User: The target is the flagellar secretion chaperone FliS from Bacillales: MGARTSAAAYQQNAFQTASPGELTLMLYNGCLKFIRLSVNAVEKNDYEAKNINVTKAQKIIRELMVTLRVENETTQQMLQLYDFAYDALVRANINNDVNALEEAASIITDFRDTWKEVIMIDRKQRHGSGVNR
The starting design is an antibody Fv: VH: QVQLVQSGAEVKKPGASVKVSCKASGYTFTSHGMNWVRQAPRQGLEWMGMIIPLAGLTRYAQKFKDRVTMTRDTSTSTVYMELSSLRSEDTAVYYCARSSGIIALGSGMDYWGQGTLVTVSS VL: DIVMTQTPLSLSVTPGQPASISCRSSESLVGFFNLNYLYWYLHKPGQPPQLLIYLVSTRYSGVPDRFSGSGSGTDFTLKISRVEAEDVGVYYCMQTRSDDLTFGGGTKVEIK

Predicted complex (target, then binder):
Amino acid sequence: MGARTSAAAYQQNAFQTASPGELTLMLYNGCLKFIRLSVNAVEKNDYEAKNINVTKAQKIIRELMVTLRVENETTQQMLQLYDFAYDALVRANINNDVNALEEAASIITDFRDTWKEVIMIDRKQRHGSGVNR
Amino acid sequence: QVQLVQSGAEVKKPGASVKVSCKASGYTFTSHGMNWVRQAPRQGLEWMGMIIPLAGLTRYAQKFKDRVTMTRDTSTSTVYMELSSLRSEDTAVYYCARSSGIIALGSGMDYWGQGTLVTVSS
Amino acid sequence: DIVMTQTPLSLSVTPGQPASISCRSSESLVGFFNLNYLYWYLHKPGQPPQLLIYLVSTRYSGVPDRFSGSGSGTDFTLKISRVEAEDVGVYYCMQTRSDDLTFGGGTKVEIK
């Protein structure tokens, strides 16, 4: 059974041409895109567009939750944050609540930004030395 | 610009409780987790737990989980740490320390408060 | 809990000379992305602790390049290439690999 890689953090993804971390970033960026479109839709009173885009964001969060391997308090805390973001999107959809959309976006942005940094550090260290310039 | 300002020193008797505050400024309060770390006299640093202000979610070190409660007030950008059933061994400087993001994964605790001395004596 | 053991307990260094601090963990610190979740802090007299290095070898913003970190698995090192007067204080390693974050016991660095 080899070393426990960060497969849970990669969301058990089907990696074809992109690295596991790059696929996860695509999910975060997609989720944020749909949340942004939802905010725009609410501001324009386009509730059909709002529902469509909130639903797409929720689907991405559900995929992140289902594929997360919960093994310790850190990954349990990650699951709780995904759940909080999902619930915020439910509230936003029901109440046309831009603040709830922003709460969800804040959480997903933090994961996206953390993931970018971790991927960047991983790439630098894989060049053999691990020496930081 | 980022500032964490803690409440003042306290003297307590054994068995009492203490509540230390940490007021944050210079950044978006709900975008960063907040840790509590203490240092007893002539000892090292000891992590007590953290709170995620956006969600009110907490995680406590196993040693403290029965005695510590962390809360926050988003309207005043303030976190609180309450430690109950105090003993002389709880005499320490207590620090709040901001996570670089919502959770402590990644770059760690980047900004720290000035510390609050809590003295427990009979 | 992962126990973090630092050596030496103290260093007395002539200004301009190098210093090296060792940190050993009781378990592997390898986590997400096969990175080692090891951090270094400096606690100067009269100041709160400050972050120096995160994820073994990445210097935090504003940290001089005379500070460098290395290591993997259970063995890690902080090096100061030329110790200066402002480097005096207690250095701590810390890990975030486990549920309870734990610090090493500290290494006091003094100027001779």
How does it sit?

Reply: All structures and binding effects here are computed, not measured. H: and L: mark the heavy and light chains, each numbered sequentially; unprefixed residues belong to FliS.

The site is mostly helical. H:Ile52, H:Leu54, H:Ala55, H:Leu57 and H:Ile102 cover the patch around Leu81, Phe84 and Ile107. L:Phe32, L:Phe33 and L:Leu35 cover another around Met78, Trp115 and Val118.

User: Tell me whether leucine in place of H:Ile103 affects binding.

Reply: The isoleucine grazes Gln77, Met78, Leu81 and Asp110. Predicted binding doesn't appear to change, so the start remains the parent sequence. Leucine settles against Gln77, Leu81 and Phe111, apparently an even exchange of similar hydrophobic side chains.

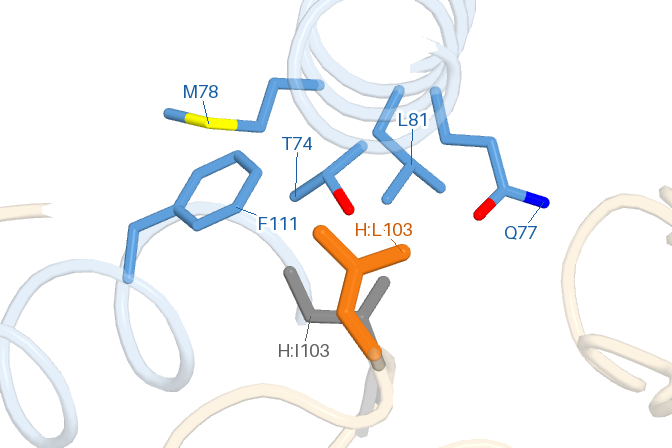
Leucine (orange) replaces H:Ile103 (gray), with target residues including Gln77, Leu81 and Phe111 in blue. The close-ups each come from a single predicted structure, whose polar contacts are dashed; the text follows the consensus of the predictions, so the two can differ.

User: Do threonine in place of L:Phe32 and histidine in place of L:Leu35 make a better or worse binder?

Reply: Phenylalanine rests on Thr75 and Met78, leucine on Val118, Ile121 and Asp122. The prediction is a far worse binder, and both substitutions are dropped. No reliable pose emerges, though losing hydrophobic cover is a plausible cause.

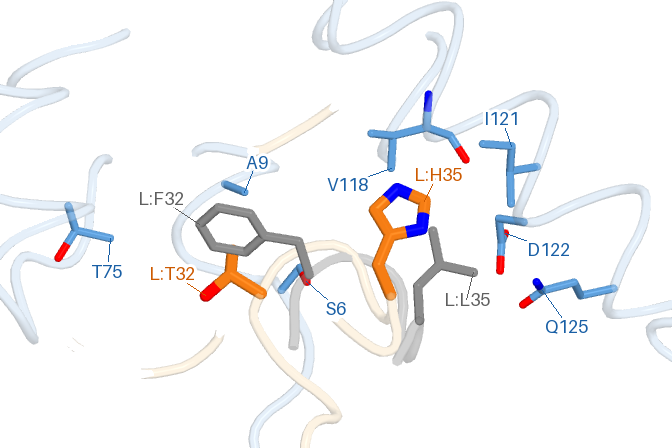
L:Thr32 and L:Leu35's histidine replacement, overlaid on the parent pose near Thr75, Val118 and Ile121.

User: Does leucine in place of H:Ile103, with tryptophan in place of L:Phe33, strengthen binding?

Reply: The isoleucine has only its glancing contacts, while phenylalanine meets Gly21, Trp115, Val118, Ile119 and Asp122. Yes, predicted binding strengthens greatly, and this becomes the parent sequence. Leucine contacts Gln77 and Leu81, tryptophan lies against Trp115 and Val118, and the L:Arg97 backbone gains a hydrogen bond to Asn72. Since leucine alone is neutral, tryptophan probably drives the gain, its broader ring perhaps suiting this hydrophobic patch.

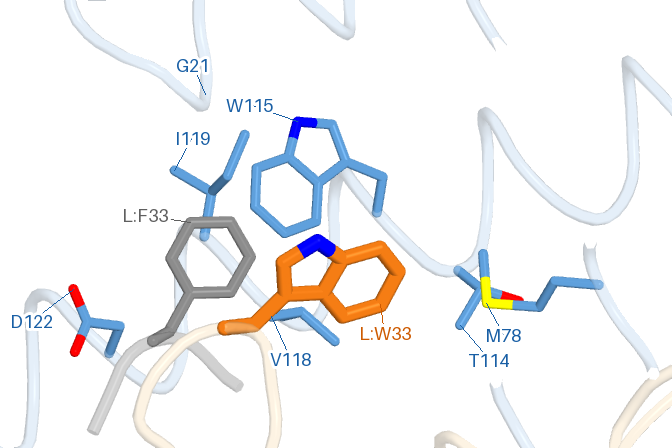
Tryptophan in place of L:Phe33, near Trp115 and Val118.

User: Label tyrosine in place of L:Leu35, plus threonine in place of L:Arg97, as gain, loss or neutral.

Reply: Leucine touches Val118 and Asp122; arginine makes that backbone bond to Asn72. A large predicted loss, so the parent stands. Tyrosine keeps leucine's contacts and adds Ile121, but threonine has no lasting contact. L:Tyr54 also loses Ile121, and L:Leu55 its backbone bond to Gln125. Either substitution could be responsible.

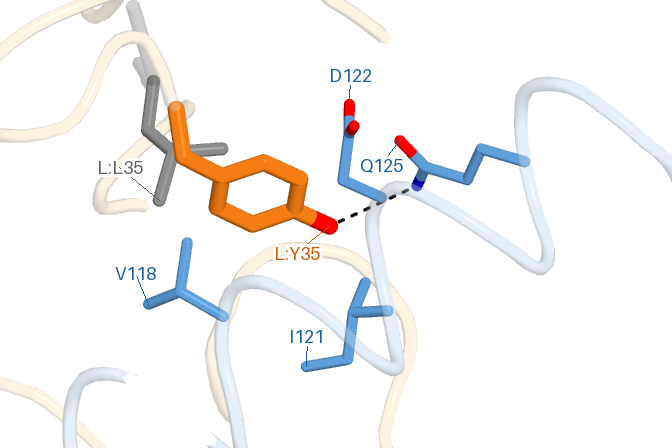
Tyrosine in place of L:Leu35, near Val118, Ile121 and Asp122.

User: Tell me whether valine in place of H:Ile52 affects binding.

Reply: The isoleucine sits against Leu81. The change seems to matter: modelled binding weakens sharply, and it is discarded. Valine scarcely reaches Leu81, the pose shifts, and light-chain contacts with Ile121, Asp122 and Gln125 are lost. Isoleucine's fit may help position the whole Fv.

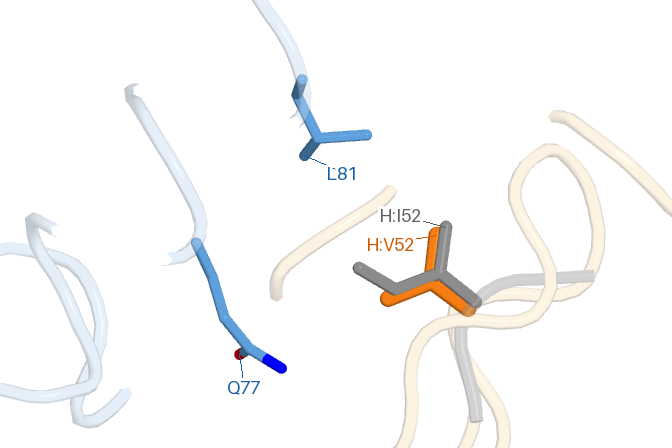
Valine in place of H:Ile52, beside Gln77 and Leu81.

User: Is the binder better or worse with aspartate in place of H:Ser31 and asparagine in place of H:Leu103?

Reply: Serine brushes Asp110; leucine contacts Gln77 and Leu81. Far worse in the prediction, so neither is kept. Without a dependable pose, the cause is uncertain: aspartate might repel Asp110, or polar asparagine might suit the hydrophobic surroundings poorly.

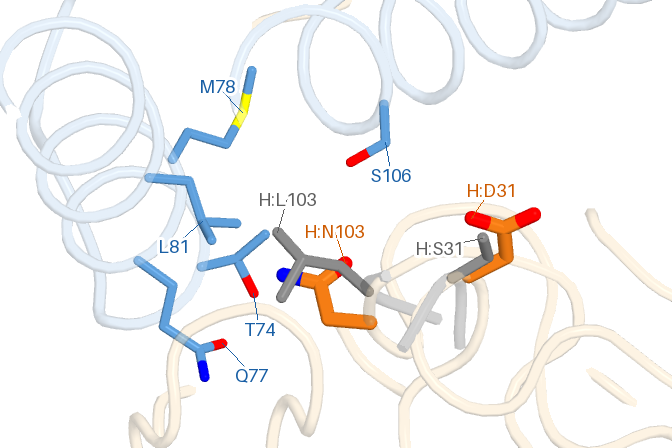
H:Asp31 and H:Asn103, overlaid on the parent pose with Gln77, Leu81 and Ser106.

User: Does leucine in place of H:Ile52, with valine in place of L:Leu35, strengthen binding?

Reply: H:Ile52 meets Leu81, and L:Leu35 meets Val118 and Asp122. No, computed binding gets much weaker, and the parent stays. Both replacements keep those partners, but the pose moves and contacts elsewhere with Gln77, Ile121 and Gln125 disappear. Side-chain shape may matter at either position.

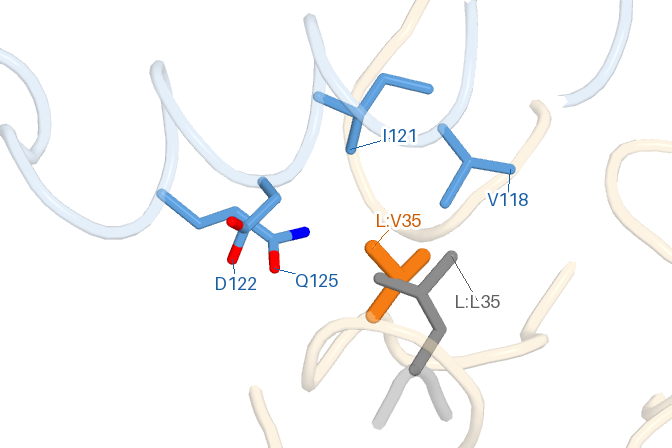
Valine in place of L:Leu35, near Val118 and Asp122.

User: Label glutamine in place of L:Thr96 as gain, loss or neutral.

Reply: Threonine only skims Thr74. A large predicted loss, so threonine stays. Glutamine finds no steady partner, L:Arg97 loses Asn72 and L:Tyr54 loses Ile121, although the heavy chain gains contacts. These mixed changes don't readily explain so large a drop.

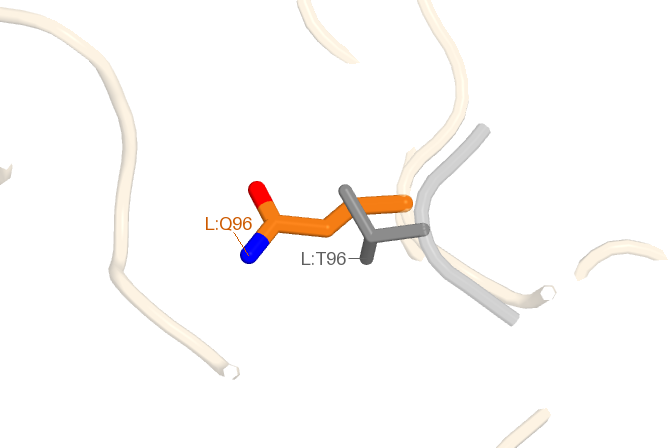
Glutamine in place of L:Thr96, with no target residue close enough to draw.

User: Tell me whether isoleucine in place of H:Leu57, with tyrosine in place of L:Leu35, affects binding.

Reply: H:Leu57 grazes Gln80 and Leu81; L:Leu35 rests on Val118 and Asp122. Predicted binding weakens greatly, and the pair is dropped. Isoleucine meets Gln80, and tyrosine meets Val118 and Ile121. Again L:Tyr54 loses Ile121 and L:Leu55 loses Gln125. Tyrosine may crowd this edge, but it is never tested alone.

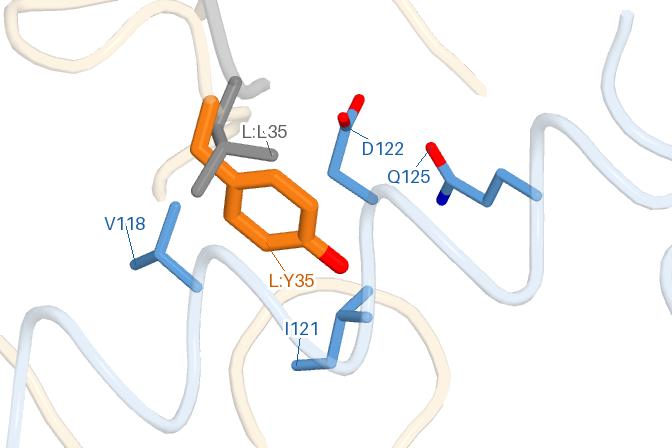
Tyrosine in place of L:Leu35, with Val118, Ile121 and Gln125.

User: Do valine in place of H:Leu103 and phenylalanine in place of L:Trp33 make a better or worse binder?

Reply: Leucine lies against Gln77 and Leu81, tryptophan against Trp115 and Val118. A far worse binder is predicted, leaving the parent unchanged. There is no trustworthy pose; both side chains shrink, so either might leave hydrophobic surface uncovered.

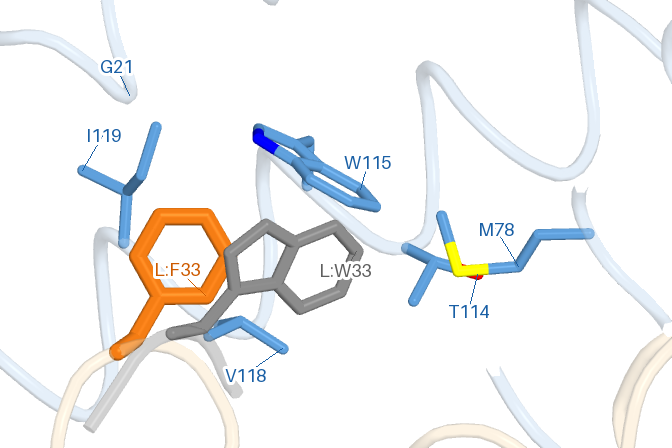
Phenylalanine in place of L:Trp33, near Trp115 and Val118.

User: Does glycine in place of L:Trp33 strengthen binding?

Reply: That ring covers Trp115 and Val118. No, expected binding gets much weaker, so tryptophan stays. No reliable pose results. Removing the ring and making the loop more flexible probably costs an anchor.

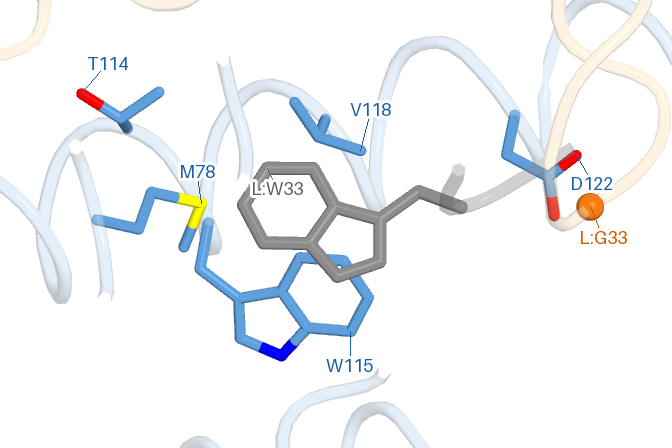
Glycine in place of L:Trp33, overlaid on the parent pose near Trp115 and Val118.

User: Label isoleucine in place of H:Leu57, plus arginine in place of H:Gly101, as gain, loss or neutral.

Reply: Leucine lightly touches Gln80 and Leu81, and glycine just reaches Asp110. A predicted gain, making this the parent sequence. Isoleucine nestles against Gln80 and Leu81, while arginine lies along Asp113 and Thr114 and forms a salt bridge with Glu117. H:Leu103 trades Gln77 and Leu81 for Met78, Phe111 and a backbone hydrogen bond to Asp110. Positive charge plausibly suits this acidic stretch, though neither substitution is isolated.

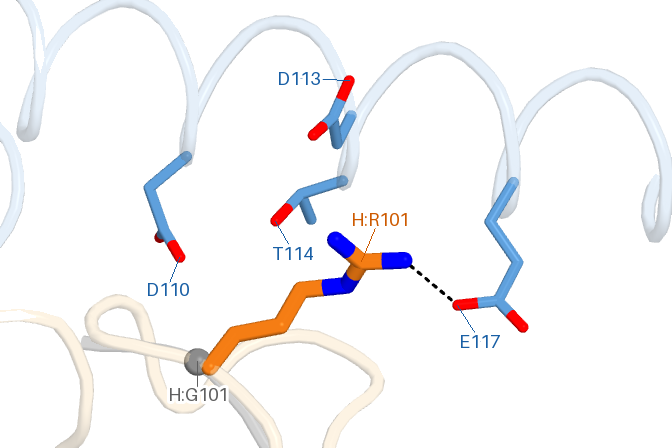
Arginine in place of H:Gly101, near Asp113, Thr114 and Glu117.

User: Tell me whether leucine in place of both H:Arg59 and L:Phe32 affects binding.

Reply: Arginine contacts Glu73 and hydrogen-bonds to Gln77; phenylalanine now grazes Trp115. Modelled binding weakens sharply, so neither is kept. H:Leu59 touches both of arginine's partners without the hydrogen bond, L:Leu32 has no stable contact, and H:Leu103 loses its bond to Asp110. Losing either arginine's polar interactions or the aromatic ring could explain it.

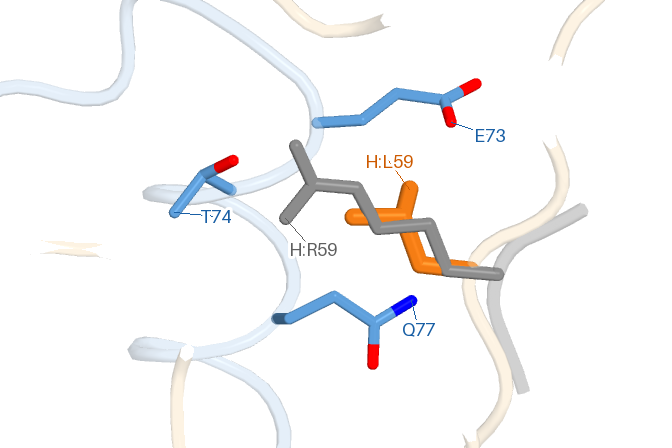
Leucine in place of H:Arg59, near Glu73, Thr74 and Gln77.

User: Does tyrosine in place of L:Gly31 make a better or worse binder?

Reply: Glycine has no lasting target contact. A better binder is predicted, and it becomes the parent sequence. Tyrosine hydrogen-bonds to Glu71 and Asn72 and rests on Thr74, while L:Asp99 no longer holds its charge close to that of Glu73. The hydroxyl-bearing ring probably helps by extending the interface to this polar loop.

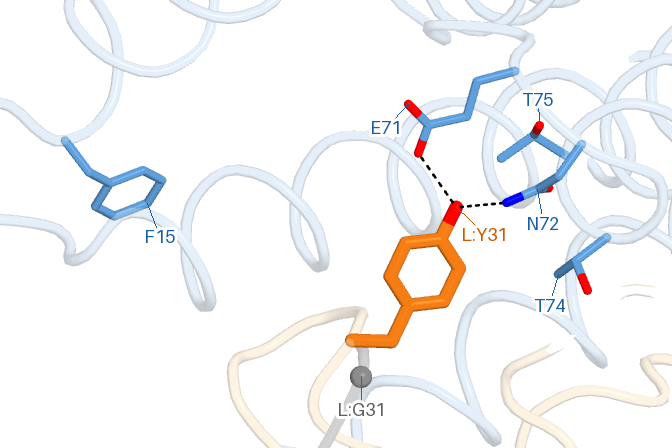
Tyrosine in place of L:Gly31, near Glu71, Asn72 and Thr74.

User: Which design is best overall, and what does FliS want from a binder?

Reply: The best carries H:Ile57, H:Arg101, H:Leu103, L:Tyr31 and L:Trp33, and is predicted to bind far better than the start: VH: QVQLVQSGAEVKKPGASVKVSCKASGYTFTSHGMNWVRQAPRQGLEWMGMIIPLAGITRYAQKFKDRVTMTRDTSTSTVYMELSSLRSEDTAVYYCARSSRILALGSGMDYWGQGTLVTVSS VL: DIVMTQTPLSLSVTPGQPASISCRSSESLVYFWNLNYLYWYLHKPGQPPQLLIYLVSTRYSGVPDRFSGSGSGTDFTLKISRVEAEDVGVYYCMQTRSDDLTFGGGTKVEIK

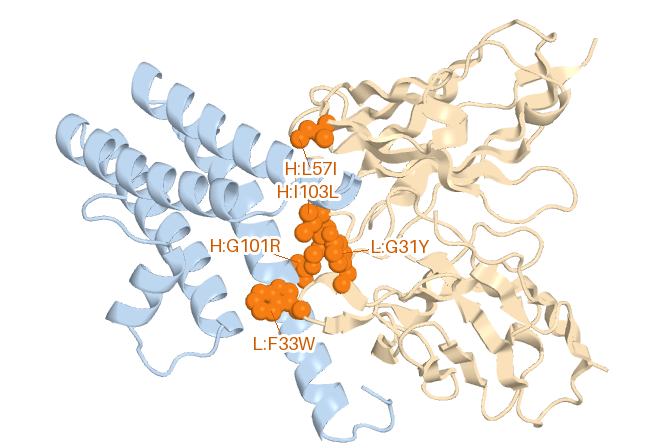
The final complex, with FliS pale blue, the binder pale orange and side chains differing from the start as orange spheres.

The predictions favor a closely fitted hydrophobic center: the large aromatic L:Trp33 against Trp115 and Val118, with aliphatic H:Ile52 on Leu81, H:Leu103 by Met78 and Phe111, and L:Leu35 on Val118. Around it they favor long polar side chains, with L:Tyr31 reaching Glu71 and Asn72, H:Arg59 bonding to Gln77, and H:Arg101 pairing with Glu117. Support for the arginines and L:Leu35 comes only from paired substitutions.

They argue against shrinking L:Trp33 or H:Ile52, and against glutamine in place of L:Thr96. Every design replacing L:Phe32 or L:Leu35, or putting asparagine or valine in place of H:Leu103, also has much weaker predicted binding, though each carries a second change.